Side chains at the interface of a minibinder and an Amycolatopsis DUF732 protein

A valine, exposed on a helix among charged neighbours, marked the site on the target, a DUF732 domain-containing protein from Amycolatopsis. Facing it was a 76-residue minibinder. All structures and binding effects here were computed, and experiments might show something different.

Target sequence: MRTRKTTAVLALALVLAGCGTEAGPTPKGGQVATDPAALATKLRVYSTDTCFTAPEQQTPKGCQKYVTELGGSLGMIREQASAKHPELNTLAGSLDKAIGAYRGAHCDTVAEPGNPCSPALRDIATSLRDIKQVVDTQVAPS

Starting binder: SSLEEFERFLRENGFSPKDRRIIRRALRREGFYEKIDDDFDFSELIDPDYDADPGMSLEDALLRYLFDLLDEAAQQ

Modelled complex:
Amino acid sequence: MRTRKTTAVLALALVLAGCGTEAGPTPKGGQVATDPAALATKLRVYSTDTCFTAPEQQTPKGCQKYVTELGGSLGMIREQASAKHPELNTLAGSLDKAIGAYRGAHCDTVAEPGNPCSPALRDIATSLRDIKQVVDTQVAPS
Amino acid sequence: SSLEEFERFLRENGFSPKDRRIIRRALRREGFYEKIDDDFDFSELIDPDYDADPGMSLEDALLRYLFDLLDEAAQQ
Repeated sequence: MRTRKTTAVLALALVLAGCGTEAGPTPKGGQVATDPAALATKLRVYSTDTCFTAPEQQTPKGCQKYVTELGGSLGMIREQASAKHPELNTLAGSLDKAIGAYRGAHCDTVAEPGNPCSPALRDIATSLRDIKQVVDTQVAPS
Repeated sequence: SSLEEFERFLRENGFSPKDRRIIRRALRREGFYEKIDDDFDFSELIDPDYDADPGMSLEDALLRYLFDLLDEAAQQ
């Protein structure tokens, strides 16, 4: 009984995980080895968006691009957290959760301020503010 | 030159050498980089409607556009 397909059990896994395009050597996520100054610049630029300065006054669907772009920043934020700023992991989790609330409520289709989309946008703005505070004072202080 | 000024702008705003290569590749794909000469105005990369907030500078609008290019590249 041996020969067999024992190879199949492990060989299949090894072969598929071996050297394919995702031979795991380049996991995704923090692939962006971005300078801390670039993260600080990015957060500053997004903090000028009305979806940040007045989140609950916005038409929720009008904030879709802003939310998508902030979602794209999670990798950069977590990259900076892994070395010396573990609080950024918690804050990135808060941002991720708030973005998930926006997406889960399909706020990209909602034309009027109100529950649950306006609070989701406020939670996103709060998370961005807290992340920016850490980045500006501890990660990339000028 | 405009190209040298653009590269300096990228460095001053914290874009790493890898990020700058990604941006150049994306702009070249859009046909803008071959048009970048001494007279090119980089604010032309920005859709005026994109930066409708009267408080947003053209520089900040350009930065936001460039970060969008990087985000798109990272998702591919």

The binder's third helix lay across that valine, Val45, while its first two helices reached the target's Thr41 and Gln31. Each mutant was made from the running best, initially this starting design.

The first mutant changed arginine 64 to methionine and aspartate 71 to lysine, both in the third helix. Arg64 had rested on target Val45 and Tyr46 and formed salt bridges with Asp49 and Glu69, while Asp71 had paired with target Lys42 and touched Gly72. This variant was predicted to be by far the weaker binder. It could not be placed reliably, plausibly because the salt bridges were gone and a positive charge now faced Lys42.

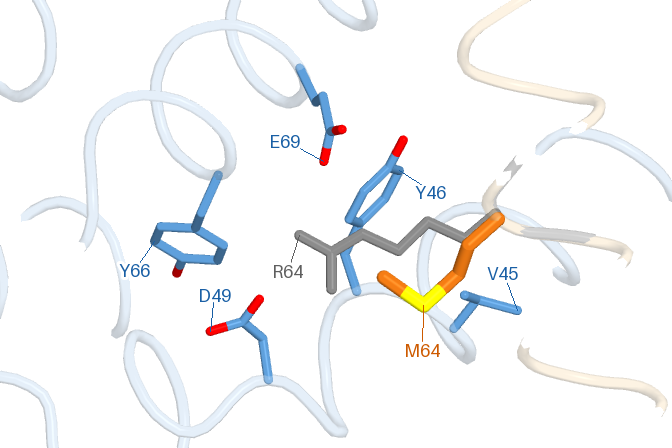
Arginine 64 to methionine on the earlier pose, with the old side chain gray, the new one orange and target Val45, Tyr46, Asp49 and Glu69 blue. The close-ups each come from a single predicted structure, whose polar contacts are dashed; the text goes by what most predictions agree on, which may be fewer bonds.

Aspartate 60 to asparagine altered the binder's salt-bridge partner for target Arg44. The predicted result was a large loss of binding relative to the running best. No dependable pose emerged. Since asparagine has nearly the shape of aspartate, the missing charge was the likely cause.

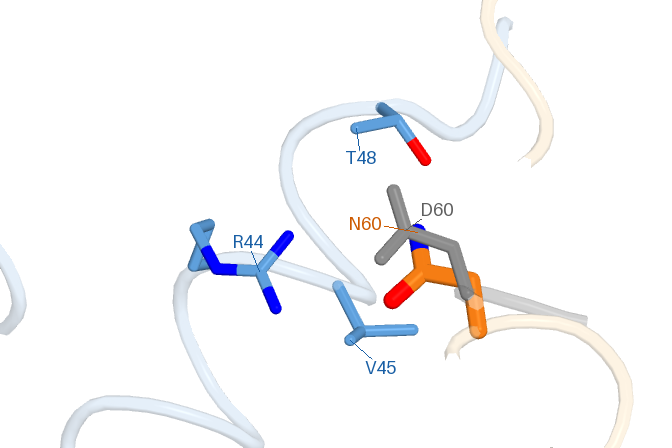
Aspartate 60 to asparagine on the earlier pose, beside target Arg44, Val45 and Thr48.

Arginine 64 to lysine, at the position bridging target Asp49 and Glu69, came with alanine 74 to glutamine, where there had been no lasting contact. Predicted binding went down, and the binder's placement became uncertain. Lysine kept the charge but perhaps could not span both carboxylates as arginine's broad tip had, although the glutamine may have contributed.

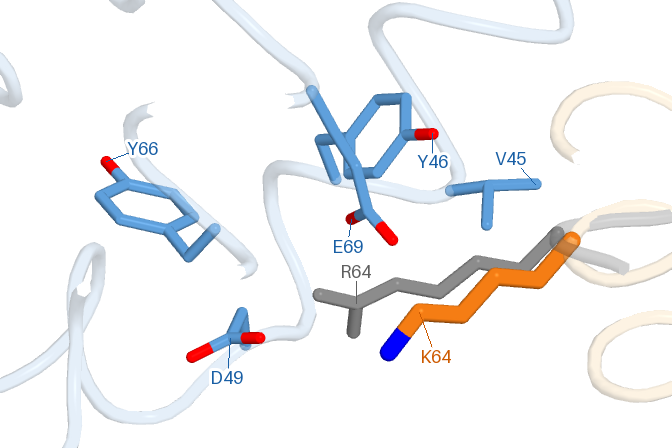
Arginine 64 to lysine on the earlier pose, among target Val45, Tyr46, Asp49 and Glu69.

The next mutant took leucine 63 to tyrosine and aspartate 68 to histidine. Leu63 had sat against target Thr41 and Val45, and Asp68 had paired with target Lys65 while pressing on the like-charged Glu69. Modelled affinity was lost as a result. There was no trustworthy pose, but either crowding by the tyrosine ring or the missing salt bridge could have been responsible.

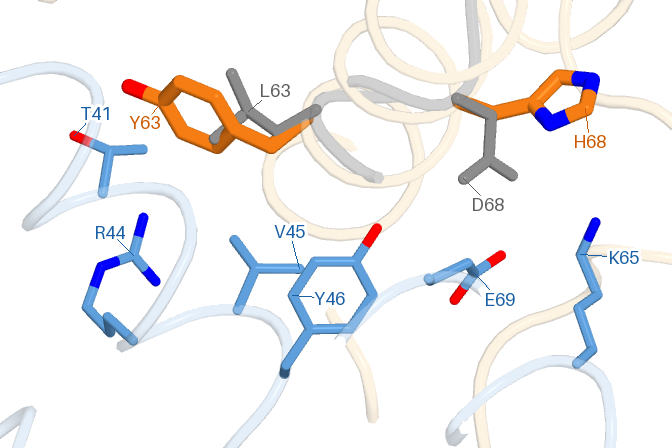
Leucine 63 to tyrosine and aspartate 68 to histidine on the earlier pose, with target Thr41, Val45, Lys65 and Glu69.

Leucine 3 to isoleucine accompanied phenylalanine 67 to arginine. Leu3 had no regular partner, whereas Phe67 had lain on target Ala38, Thr41 and Lys42. Swapping these in left a much weaker predicted binder, with no settled position. Putting a charge where an aromatic ring had packed seemed the likelier culprit, though the replacements were not tested apart.

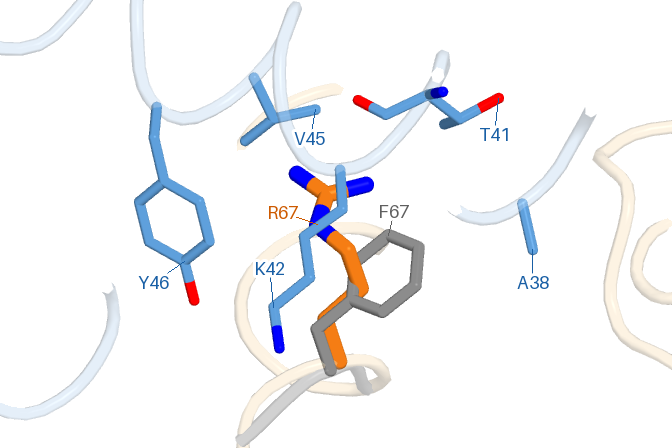
Phenylalanine 67 to arginine on the earlier pose, over target Ala38, Thr41 and Lys42.

Aspartate 53 to proline was paired with glutamine 75 to alanine. Asp53, in a loop, had grazed target Thr48 and Thr50, and Gln75, late in the third helix, had no persistent contact. The pair was predicted to strengthen binding, and the mutant became the running best. In the shifted pose, Pro53 only brushed target Asp49, and binder Asp68 no longer pressed on target Glu69. A stiffer loop or eased repulsion might have helped, as might alanine's preference for helices.

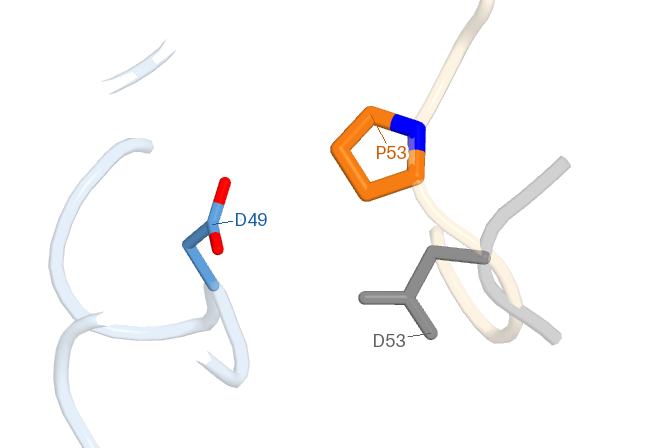
Aspartate 53 to proline near target Asp49.

Arginine 25 to glutamate reversed a second-helix charge that had no steady partner on the target. This variant was computed to be neither stronger nor weaker than the running best, and was not kept. The pose moved, but Glu25 also stayed clear of the target, which probably explained the indifference.

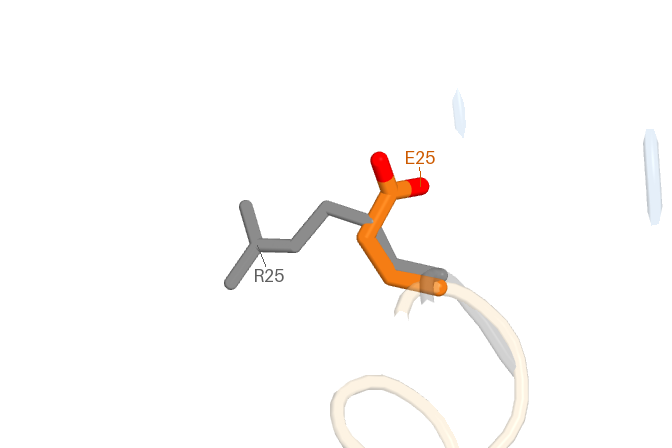
Arginine 25 to glutamate, with no target residue near enough to draw.

Another mutant combined phenylalanine 40 to tryptophan with aspartate 60 to glutamine. Phe40, in a loop, had leaned on target Arg2, and Asp60 had paired with target Arg44 and touched Val45. The result for binding was a predicted loss relative to the running best. As the binder shifted, Trp40 found no lasting contact, Gln60 hydrogen-bonded to target Thr48, and binder Asn13 bonded to Arg44. Those bonds may have been poor substitutes for a salt bridge, consistent with the asparagine mutant.

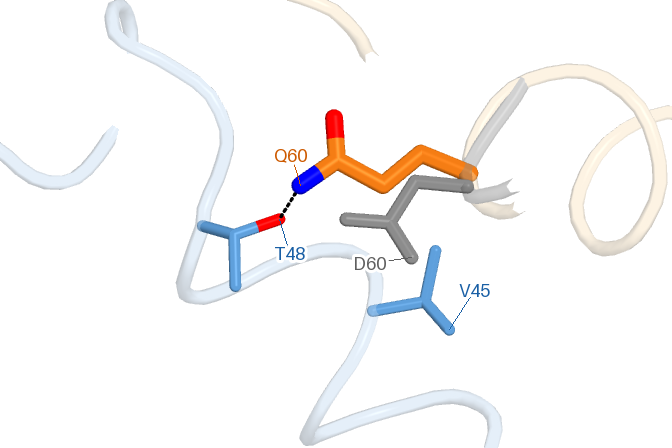
Aspartate 60 to glutamine beside target Val45 and Thr48.

Aspartate 19 to serine changed a second-helix residue that had made no consistent contact. Predicted binding went up, and this became the running best. With an adjusted pose, Ser19 hydrogen-bonded to target Asp35, as did the backbone and side chain of binder Ser16, while binder Gly14 made a backbone bond with target Ala38. Removing a negative charge probably let this stretch approach Asp35.

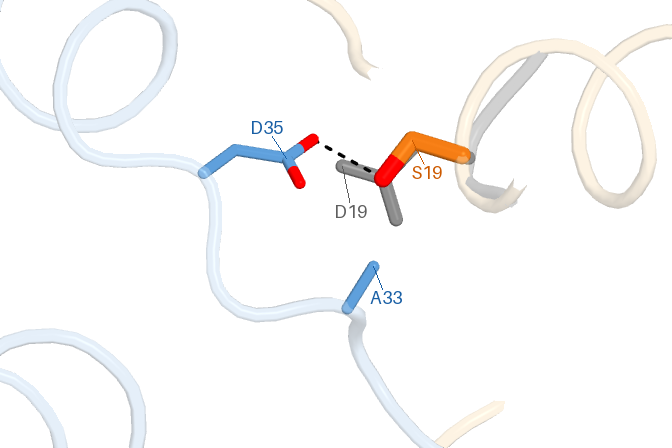
Aspartate 19 to serine with target Ala33 and Asp35.

Phenylalanine 32 to lysine, in a loop, came with leucine 69 to isoleucine, in the third helix. Neither original residue had steadily engaged the target. Much of the modelled affinity was lost. The binder took a different pose, with Lys32 just reaching target Leu16. The contacts did not explain the loss, though a beta-branched isoleucine can unsettle a helix.

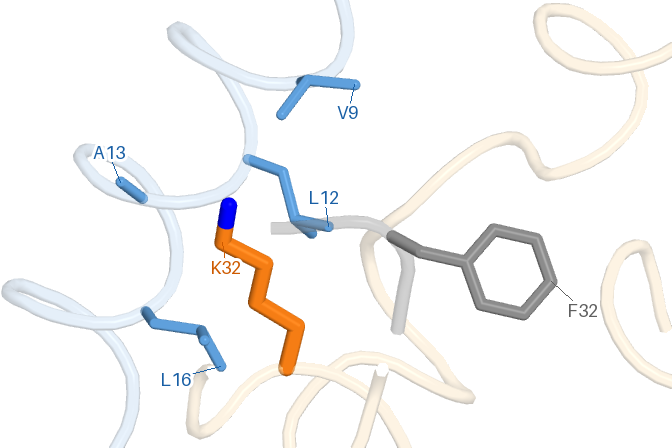
Phenylalanine 32 to lysine near target Leu12, Ala13 and Leu16.

Alanine 52 to glutamate and proline 53 to aspartate put adjacent acids in a binder loop. Ala52 had been free of regular contact, and Pro53 by then skimmed target Lys65. Swapping them in left a far weaker predicted binder. It docked differently, Glu52 grazing target Lys5 and Asp53 holding nothing. A looser loop, or extra negative charge near the target's acids, could have been to blame.

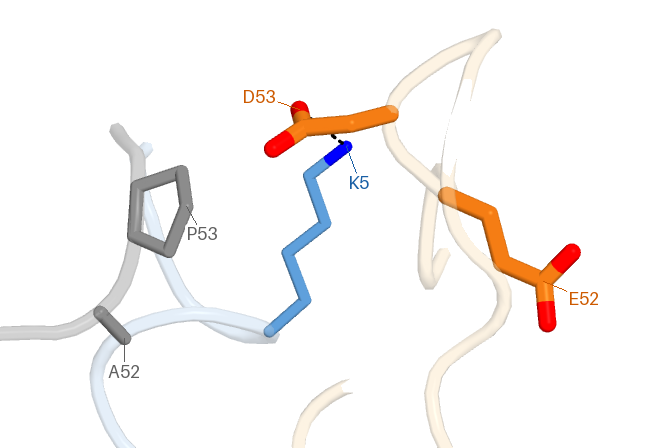
Alanine 52 to glutamate and proline 53 to aspartate, with target Lys5.

Arginine 29 to isoleucine was tried with leucine 70 to tyrosine. Arg29, in the second helix, had no stable partner, and Leu70, in the third, had lightly touched target Val32. The pair was predicted to weaken binding greatly. Ile29 packed along target Gly30, Gln31 and Val32, and Tyr70 met Val32 and bonded to the backbone of target Ala33. These contacts belonged to a different pose, and presumably did not repay leaving the old one.

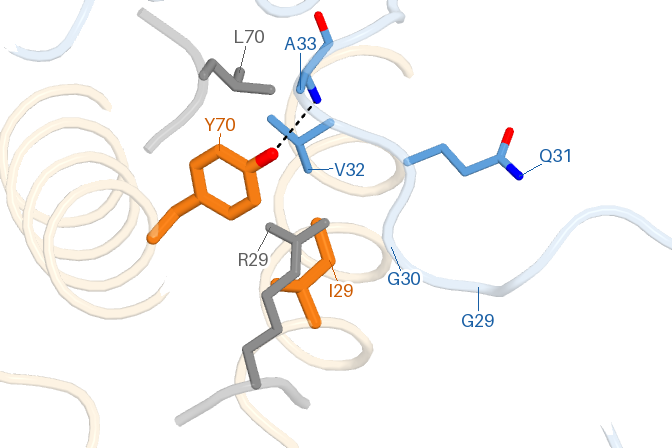
Arginine 29 to isoleucine and leucine 70 to tyrosine along target Gly29 to Ala33.

Lysine 18 to tyrosine joined arginine 64 to tryptophan. Lys18 had only brushed target Gln31, while Arg64 still bridged target Asp49 and Glu69. The variant was modelled as much the weaker binder. Tyr18 rested on target Val32, and Trp64 spread over target Val45, Tyr46, Lys65, Tyr66 and Glu69. The pose shifted, drawing binder Tyr50 off Lys65 and binder Asp71 off target Gly72. Broad packing apparently could not replace the salt bridges.

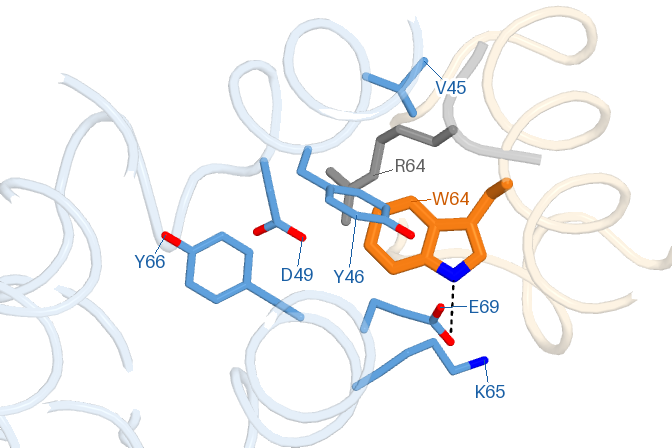
Arginine 64 to tryptophan among target Val45, Tyr46, Asp49, Lys65, Tyr66 and Glu69.

Arginine 64 to glutamate reversed that bridging charge, alongside leucine 70 to phenylalanine at the light contact with target Val32. The computed result was a large loss of binding relative to the running best. No reliable pose was found, most likely because the glutamate would have been repelled by target Asp49 and Glu69, although the phenylalanine's share was unknown.

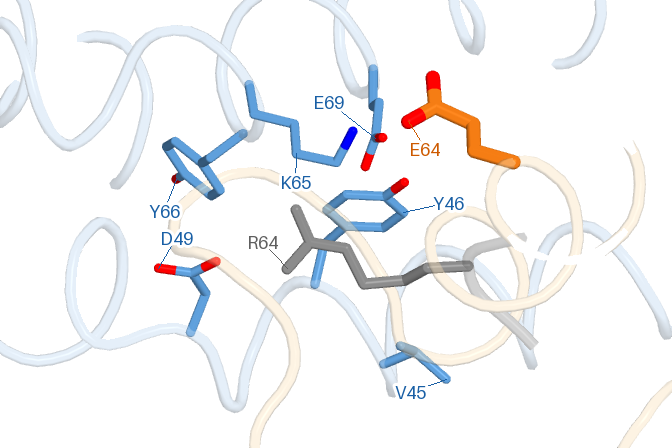
Arginine 64 to glutamate on the earlier pose, with target Val45, Tyr46, Asp49 and Glu69.

Serine 1 to aspartate and alanine 73 to glutamate added acids near the binder's two ends, where neither residue had held the target. Predicted binding went down sharply. The pose was different, yet neither new side chain made a lasting contact, so the contacts offered no explanation.

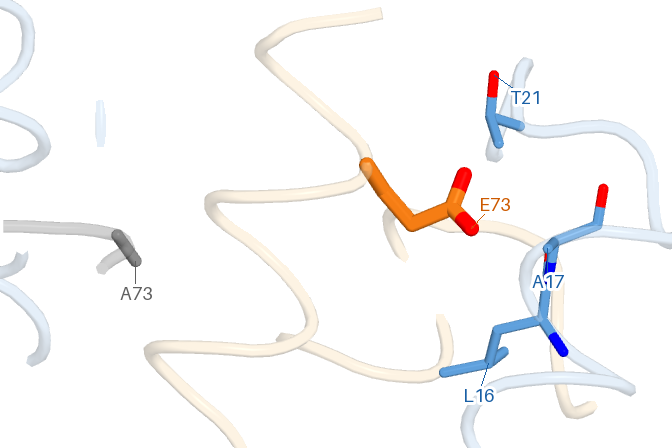
Alanine 73 to glutamate with target Leu16, Ala17 and Thr21.

Proline 17 to glutamate, at the start of the second helix, was combined with phenylalanine 32 to lysine. Neither position had a steady target partner. Predicted affinity was gained, making this the running best. The pose shifted, but both new residues remained unengaged, suggesting an indirect effect. Lys32 was thus tolerated here, which cast suspicion on Ile69 in the earlier pairing.

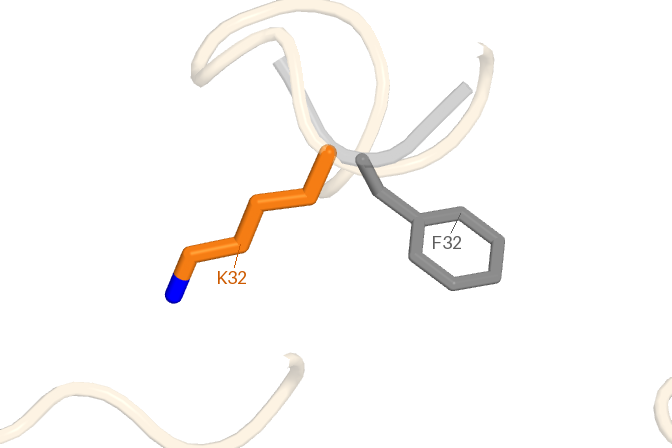
Phenylalanine 32 to lysine, with no target residue near enough to draw.

That mutant was the best overall. It carried Glu17, Ser19, Lys32, Pro53 and Ala75, had a confidently modelled interface, and was predicted to bind far better than the start.

Final binder: SSLEEFERFLRENGFSEKSRRIIRRALRREGKYEKIDDDFDFSELIDPDYDAPPGMSLEDALLRYLFDLLDEAAAQ

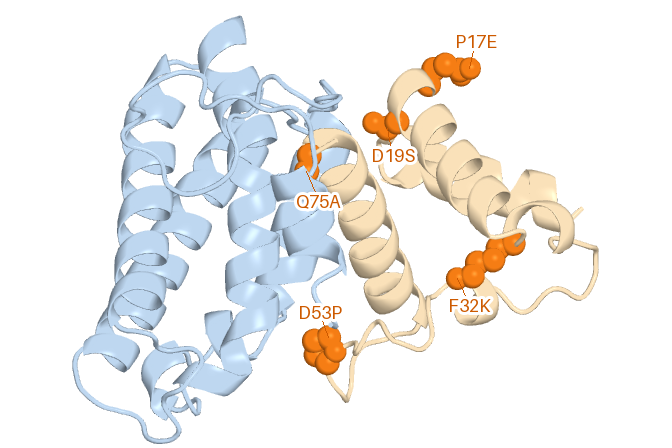
The final complex, with the target pale blue, the binder pale orange and side chains that differ from the start as orange spheres.

The predictions favored a helix with a hydrophobic centre and matched charges around it. Binder Leu63 and Phe67 covered the target surface formed by Ala38, Thr41, Lys42 and Val45. Around them, binder Asp60 paired with target Arg44, binder Arg64 with target Asp49 and Glu69, and binder Asp71 with target Lys42. Of these positions, only 60 was tested alone, and it called for an acid, but every mutant that replaced Arg64 also fared worse. At the edge, a small neutral hydrogen-bond donor at binder position 19 suited target Asp35, supported by binder Ser16. Binder Tyr50 lay against target Lys65 and Glu69, and the preferred designs had proline at nearby position 53.

The predictions disfavored mutants that neutralized or reversed the paired charges, put bulk or charge into the hydrophobic centre, or added acids at binder positions 52 and 53. Larger side chains brought no predicted benefit when their extra contacts came with lost salt bridges or a different pose.